# Nanobody Substitutions Against a Spider Metalloendopeptidase

The target is a metalloendopeptidase from Araneoidea, a large group of spiders; the sequence may be one domain of it. Its HELLHVFGFEH stretch matches a well-known zinc-binding motif of such enzymes. The binder is a nanobody, which meets its target mainly through three loops, CDR1 to CDR3. Every structure here is modelled, and every verdict on binding comes from a computed prediction, not from an experiment.

Target sequence: MALPSRVTSENEAAEKKGEDDEADEKNDAWEIRYEIDPILDFKRRHLENAMDEIEKYSRIQFLPRTTQRCYLNITKDDGCYFNSGDNCFQIISLGVGCRDFGTILHELLHVFGFEHEHNRPDRDEHLVIHWENIEEEHKIQFEKLETSKYLWNDFPIDYESIMIYDSYSFSKNDLMTIERKNGGELVRNNKLSEIDKEKLRKL

Starting binder: QVQLQESGGGLVQPGGSLRLSCAASGSISKILNMGWYRQAPGKQRELVAAISVVGSTSYADSVKGRFTISRDNAKNTVYLQMNSLKPEDTAVYYCTARSLFNFQDYWGQGTQVTVSS

The two are predicted to dock like this:
């Protein structure tokens, strides 16, 4: 079973874009320069399709890097993760087992401050975390975000979000680590939810 | 580097009002969150209010209903309207901002707010 994406190491980190009548907003796009490690060229179309999906619902533009010092490096390392580095260098790892469209979407959204639903400041109102089933070194992956640093306090928890972890994420003993408070298993999603799209439109 | 410049602090009587402003400048990408913390003498620094790039707000319980945070994204400026001020609001108020690319927190130098008869 592939490991789910990790929260960034920094605690401290659509409708169509052309339909907006305000010219200033059309000129205020988030430009992300990226490089794709050649070892991932066989997945370039999946990567580009995920980027296109995000662009469809946002003011974000993904452009291949040429000489920019600030860019997103999409590479092969161990596991699926996003890391913000020092300054403006960012990394997405797409290791073995984490190169499907949904995982790529998930990691790309971290670039824009999307966080896992189980890390929401209000998550304990909605979810149960089974700490006893989580290996000690992975418990940090379940820490709540501070309300002051969370972008989406006005949005409800979204069980359909691409940012949902499944109920067995980081399990040391094949028992649930997360479940809905009134029962029910969380399952991994593989497309943007309607709320994910609304969040993108507000960026 | 991002620099944060606070203004609007001062001395005010209980029940009065002040408006703090903080503008971010320098080499900045998108600012995700802006906000205000305060520190009274002998106390730990505490959150007062924060506002995200999408307009989502949070407030400390002690200031809800009295303080209002707002921001102007085009100017990278955050405002704190402080009404019905009490002596316990006396503190140095610090502006903060968190940028997109490195998720780094930036802090201003602070502005003194004193609520006294």

Numbering runs straight along each chain, without an antibody scheme. The starting binder sits on a mixed surface of the target. CDR1 and CDR2 face W30 and the loop from T147 to D154, with K202 and L203 close by. CDR3 reaches F82, S84, N87, C88, Q90 and F112, while its D105 pairs with the target's K149. This binder is the first current lead.

## Trial 1: F103M/D105N

Q: What happens to binding of the target when the binder carries F103M/D105N? Both positions are in CDR3. F103 packs against the target's F82 and S84, and D105 forms a salt bridge with the target's K149.

A: Binding probably deteriorates, by a wide margin, and the current lead stays. The model finds no reliable placement for this variant, so its new contacts can't be read. One likely factor is that neutral asparagine can't keep a salt bridge with K149, but the two substitutions are not separated.

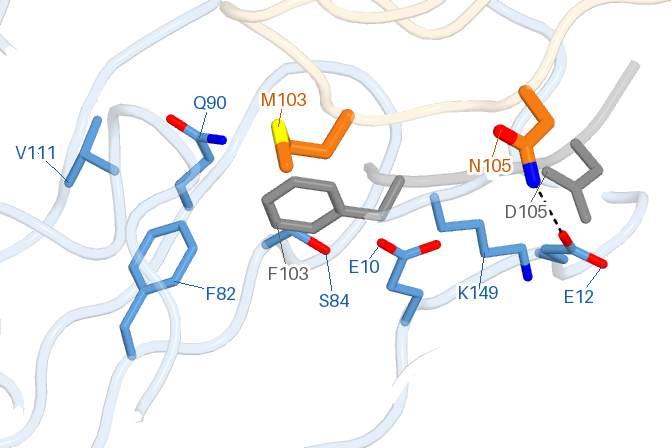
Close-up of F103M/D105N, with the old side chains in gray, the new ones in orange and target residues including F82, S84 and K149 in blue. Here and below, any dashes link polar atoms that lie close in one sampled model; the text goes by what most predictions agree on, which may be fewer bonds.

## Trial 2: V53T/S58Y

Q: Briefly: V53T/S58Y and binding? Both positions are in CDR2. V53 only grazes the target's L203, while S58 packs against the target's T147.

A: Impairs it, and severely, according to the prediction; the current lead stays. T53 makes slight contact with L151, and Y58 still rests on T147. S56 even gains hydrogen bonds to D154 and to the backbone of L151. The contacts therefore don't explain the drop, though tyrosine's much larger size may be hard to fit here.

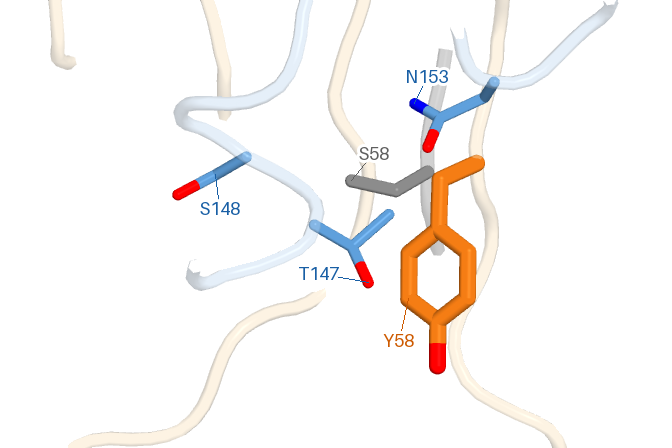
Close-up of S58Y with the target's T147, S148 and N153.

## Trial 3: S56G

Q: Is there any binding benefit from S56G? S56, in CDR2, uses its side chain to hydrogen-bond to the target's backbone at N153 and D154.

A: No benefit, no harm, the prediction says, so the current lead stays. G56 has no side chain to make those bonds and only brushes L151 and D154. The likely reading is that the serine's hydrogen bonds add little in this design.

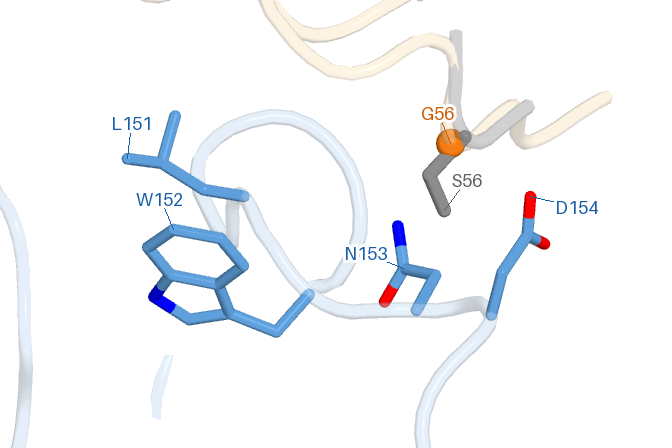
Close-up of S56G with the target's L151, W152, N153 and D154.

## Trial 4: S56Y/N102H

Q: Rate S56Y/N102H as a modification to the binder's binding. S56 makes the CDR2 hydrogen bonds just described, and N102, in CDR3, packs against the target's N87.

A: Harmful, most likely, and strongly so; the current lead stays. No dependable arrangement emerges from the model, so neither new residue can be assigned contacts. Both new side chains are larger than the old ones, which may cause crowding, but the trial can't say which matters more.

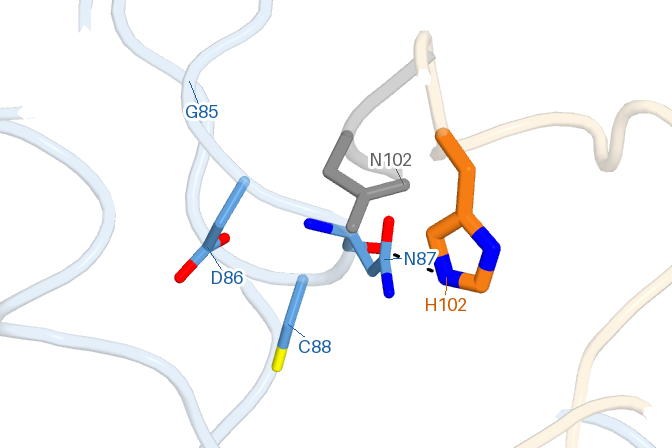
Close-up of N102H with the target's G85, D86, N87 and C88.

## Trial 5: K30P/S58T

Q: Should I prioritize K30P/S58T when choosing which binders to make? K30, in CDR1, packs against the target's W30. S58, in CDR2, packs against T147.

A: Yes, prioritize it; binding is predicted to rise. Both substitutions are carried forward in the new current lead. P30 still packs on W30, while T58 touches T147 and S148 and hydrogen-bonds to the backbone of T147. The binder shifts, and Y37 loses its hydrogen bond to S148. The added bond from T58 may help, but K30P comes with it, so the gain belongs to the pair.

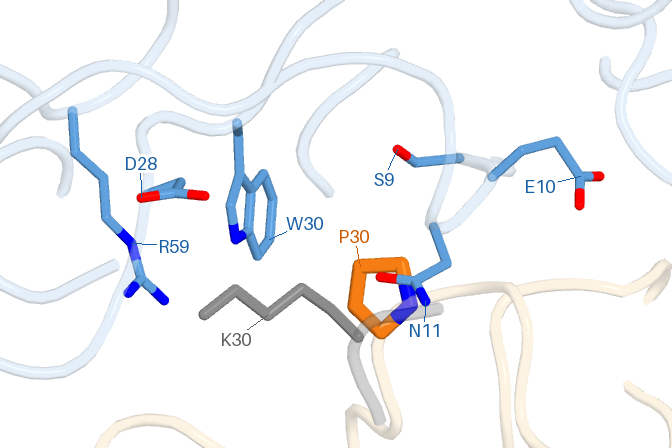
Close-up of K30P with target residues including E10, D28, W30 and R59.

## Trial 6: R98H/L100V

Q: Characterise the effect of R98H/L100V on binding to the target. Both positions are in CDR3. R98 packs along the target's K149 despite their like charges, and L100 lightly touches V111.

A: Unfavourable: binding is predicted to suffer badly, and the current lead stays. H98 holds no steady contact, and V100 merely skims Q90. The binder shifts, bringing N102 against N87. Both replacements are shorter than the originals, so lost reach is a plausible cause, with the blame unassigned between them.

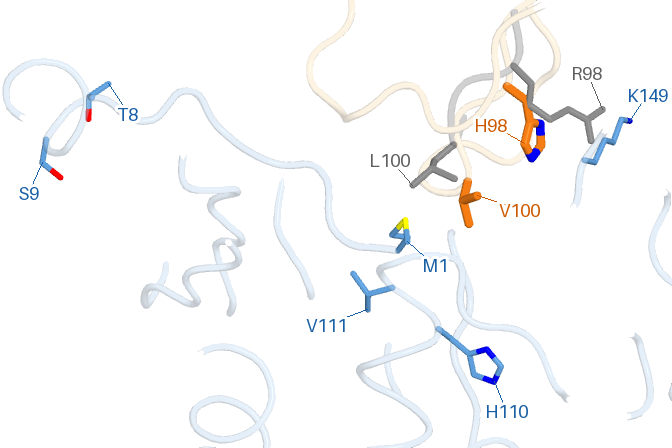
Close-up of R98H/L100V with target residues including H110, V111 and K149.

## Trial 7: V54T/D105N

Q: What happens to binding of the target when the binder carries V54T/D105N? V54, in CDR2, packs among the target's W152, K202 and L203. D105, in CDR3, is only in light contact with K149 in the current lead.

A: Binding probably deteriorates sharply, and the current lead stays. The predicted complex is too uncertain to give contacts for T54 or N105. Threonine is more polar than valine, which may suit W152 and L203 less well, but D105N could equally be responsible.

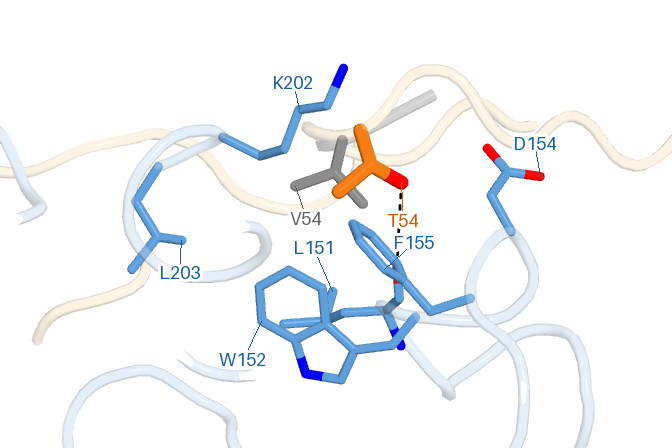
Close-up of V54T with target residues including W152, K202 and L203.

## Trial 8: R98E

Q: Briefly: R98E and binding? In the current lead, R98 in CDR3 still lies along the target's K149, positive charge beside positive charge.

A: Impairs it, the prediction says, though less drastically than R98H/L100V; the current lead stays. E98 has the charge that should attract K149, yet it hardly meets it. N33 gains a hydrogen bond to the backbone of K149. Glutamate is shorter than arginine, so the lost packing may outweigh the better charge match.

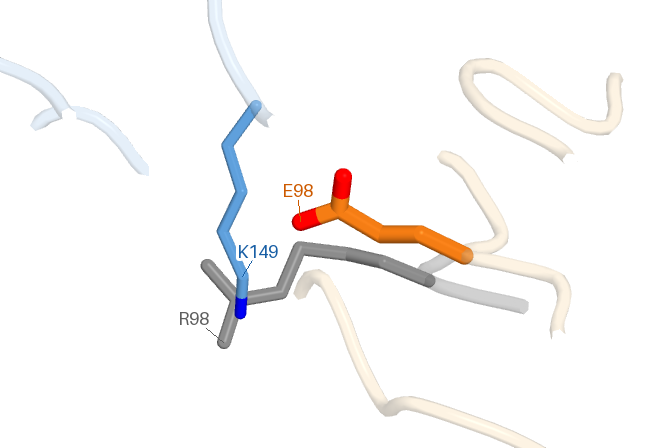
Close-up of R98E with the target's K149.

## Trial 9: L32I

Q: Is there any binding benefit from L32I? L32, in CDR1, lightly touches the target's L151.

A: None. It's a predicted liability, of moderate size, and the current lead stays. I32 touches L151 just as lightly, while the binder shifts. Both side chains are nonpolar and equal in size, so the contacts leave the loss largely unexplained; the different branching may matter.

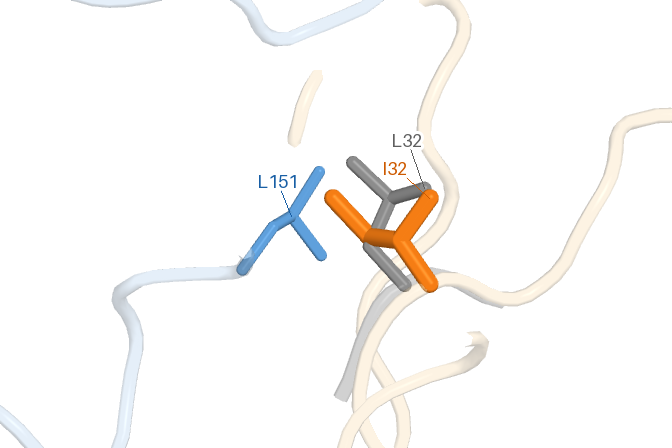
Close-up of L32I with the target's L151.

## Trial 10: L100D

Q: Rate L100D as a modification to the binder's binding. L100, in CDR3, has a slight contact with the target's V111.

A: Harmful, most likely, and by a large amount; the current lead stays. D100 finds no lasting contact, and the binder takes up a different position. A charged aspartate is probably a poor replacement for a nonpolar side chain beside V111.

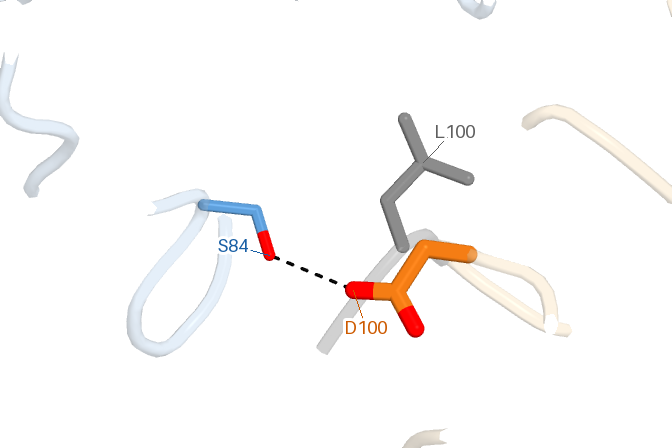
Close-up of L100D, with the old binder laid onto the new pose and the target's S84 drawn.

## Trial 11: S29G/L32E

Q: Should I prioritize S29G/L32E when choosing which binders to make? Both positions are in CDR1. S29 has no stable contact with the target, and L32 lightly touches L151.

A: No, deprioritize it; binding is predicted to fall steeply. The current lead stays. The model can't place this variant with confidence, leaving its contacts unknown. Glutamate's charge probably sits badly near nonpolar L151, although S29G is present too.

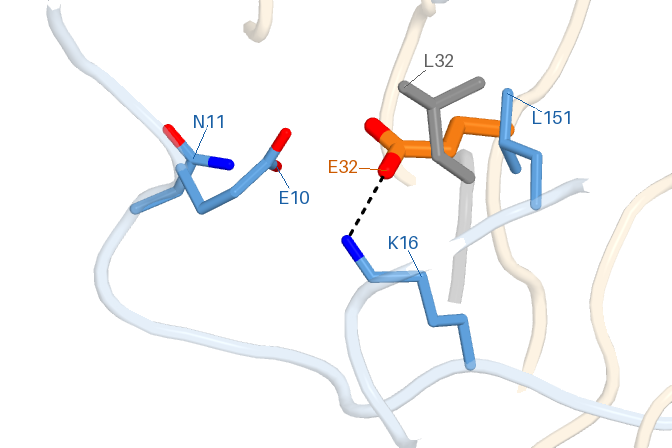
Close-up of L32E with the target's E10, N11, K16 and L151.

## Trial 12: N33I

Q: Characterise the effect of N33I on binding to the target. N33, in CDR1, hydrogen-bonds through its side chain to the backbone of the target's S148 and packs against K149.

A: Favourable: binding is predicted to improve. N33I joins K30P/S58T in the new current lead. I33 gives up the hydrogen bond but packs on both K149 and L151 as the binder shifts. A nonpolar side chain probably suits L151 better than asparagine does.

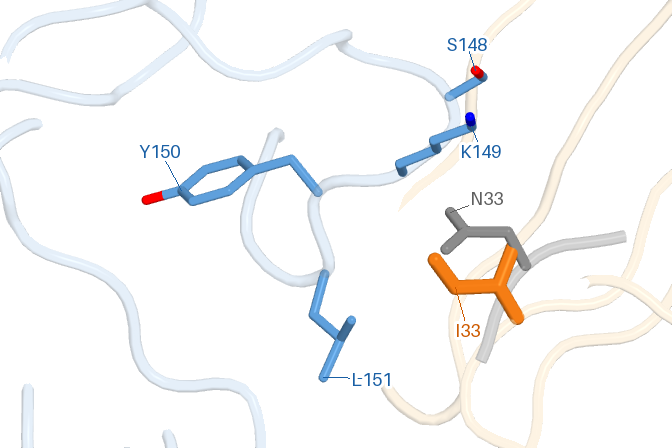
Close-up of N33I with the target's S148, K149, Y150 and L151.

## Trial 13: S56L

Q: What happens to binding of the target when the binder carries S56L? In the current lead, S56 in CDR2 hydrogen-bonds to the target's backbone at N153 and D154 and packs on N153.

A: Binding probably deteriorates greatly, and the current lead stays. No trustworthy position can be modelled for L56. Since glycine is tolerated here in the starting binder, losing serine's bonds seems an unlikely culprit; leucine's bulk is the more plausible one.

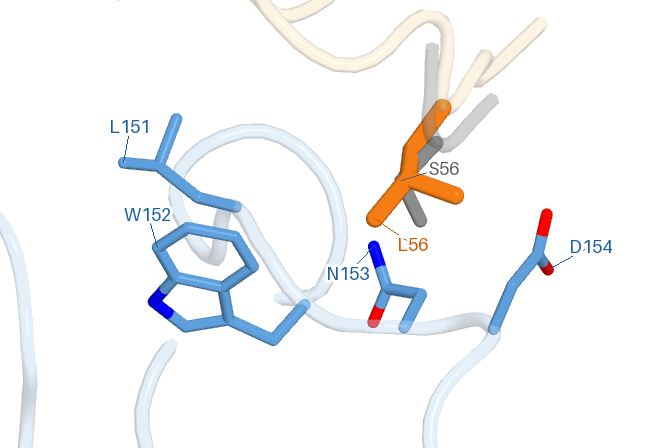
Close-up of S56L with the target's L151, W152, N153 and D154.

## Trial 14: S56G/D105N

Q: Briefly: S56G/D105N and binding? S56 makes the same CDR2 contacts with N153 and D154, and D105, in CDR3, lightly meets the target's K149.

A: Impairs it heavily, by prediction; the current lead stays. G56 only grazes L151, N153 and D154, N105 has no steady partner, and R98 no longer packs on K149 after the binder shifts. S56G alone is neutral in the starting binder, so suspicion falls on the loss of D105's negative charge near K149. That remains unproven, because the current lead has changed since.

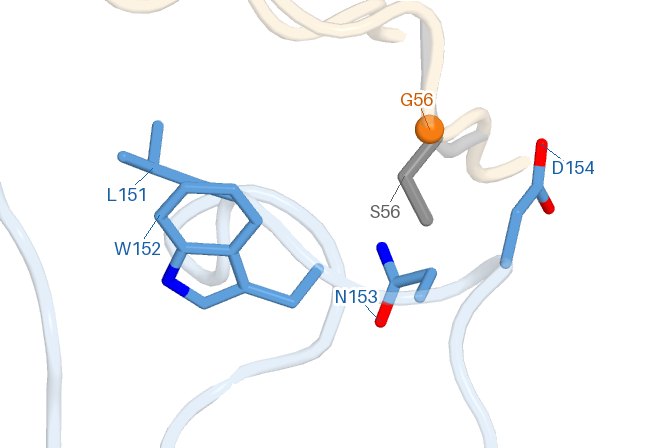
Close-up of S56G with the target's L151, W152, N153 and D154.

## Trial 15: F103R

Q: Is there any binding benefit from F103R? In the current lead, F103 in CDR3 barely reaches the target's S84.

A: Yes, a predicted benefit, and F103R is carried forward in the new current lead. R103's side chain hydrogen-bonds to the backbone of V111. The binder shifts, costing S56 its packing on N153 and F101 its packing on Q90. A long, polar arginine can probably use this polar backbone in a way phenylalanine can't.

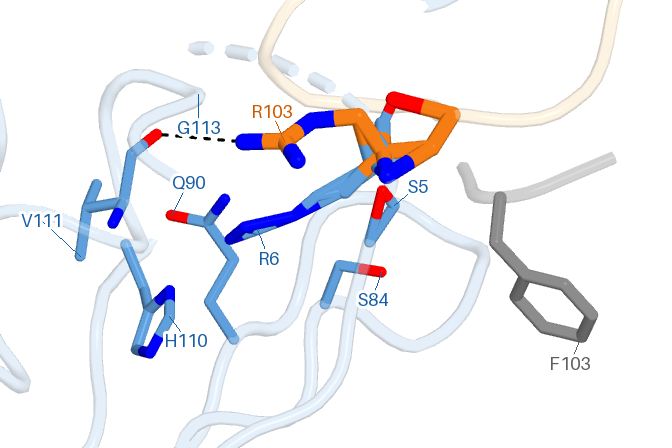
Close-up of F103R with target residues including S84, Q90, H110 and V111.

## Trial 16: L32R

Q: Rate L32R as a modification to the binder's binding. L32, in CDR1, now packs against the target's W30 and L151.

A: Harmful, most likely, and severely; the current lead stays. R32 forms a salt bridge with the target's E115 and still touches L151. But the binder shifts: R103 loses its bond to V111, and F101 leaves C70 and C88 for V111. L100 meets W30 and N102 meets N87. The new charge pair probably doesn't repay the contacts lost in CDR3.

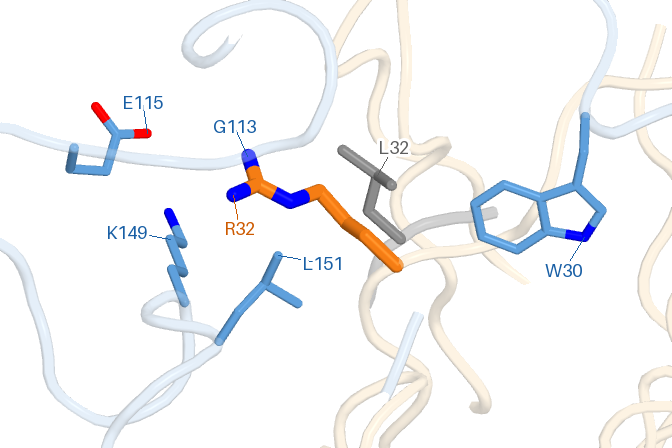
Close-up of L32R with the target's W30, G113, E115, K149 and L151.

## The final design

The best design carries K30P/N33I/S58T/F103R and is predicted to bind far better than the starting binder.

Final binder: QVQLQESGGGLVQPGGSLRLSCAASGSISPILIMGWYRQAPGKQRELVAAISVVGSTTYADSVKGRFTISRDNAKNTVYLQMNSLKPEDTAVYYCTARSLFNRQDYWGQGTQVTVSS

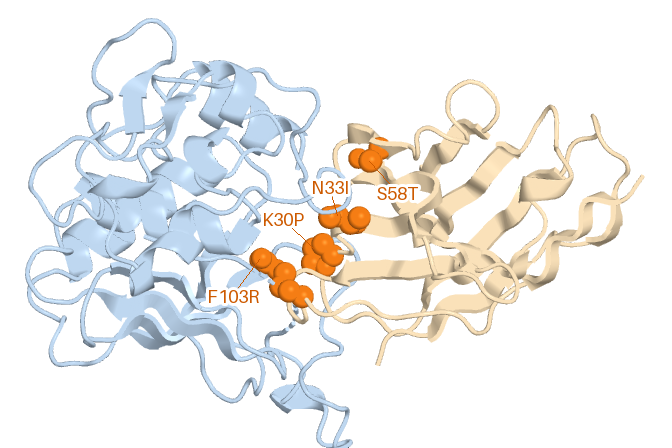
The whole final complex, with the target in pale blue, the binder in pale orange and the side chains that differ from the start as orange spheres.

## What this target wants from a binder

In CDR1, the predictions favor nonpolar side chains facing the target's W30 and L151. Isoleucine at position 33 beats asparagine. Position 32 is stricter: leucine outperforms isoleucine and arginine, and glutamate fails alongside S29G. Proline at 30 packs on W30, but its own value is untested.

In CDR2, they favor a small residue at 56. Serine and glycine are about equal in the starting binder, leucine is much worse, and tyrosine fails in company with N102H. Threonine at 58 does well beside K30P, while tyrosine there does badly beside V53T. Valine at 54 fits among W152, K202 and L203; threonine is tested only with D105N.

In CDR3, keeping leucine at 100 is favored over aspartate, and arginine at 98 over glutamate. Arginine at 103 beats phenylalanine, probably by reaching V111's backbone. Aspartate at 105 looks worth keeping opposite K149: all three variants with asparagine fall far behind, though each carries another substitution.

What to avoid, then, is charge at 32 or a negative charge at 100, bulk at 56, and probably the loss of D105. Nor should one new contact be trusted alone: L32R gains a salt bridge and is still predicted to bind far worse.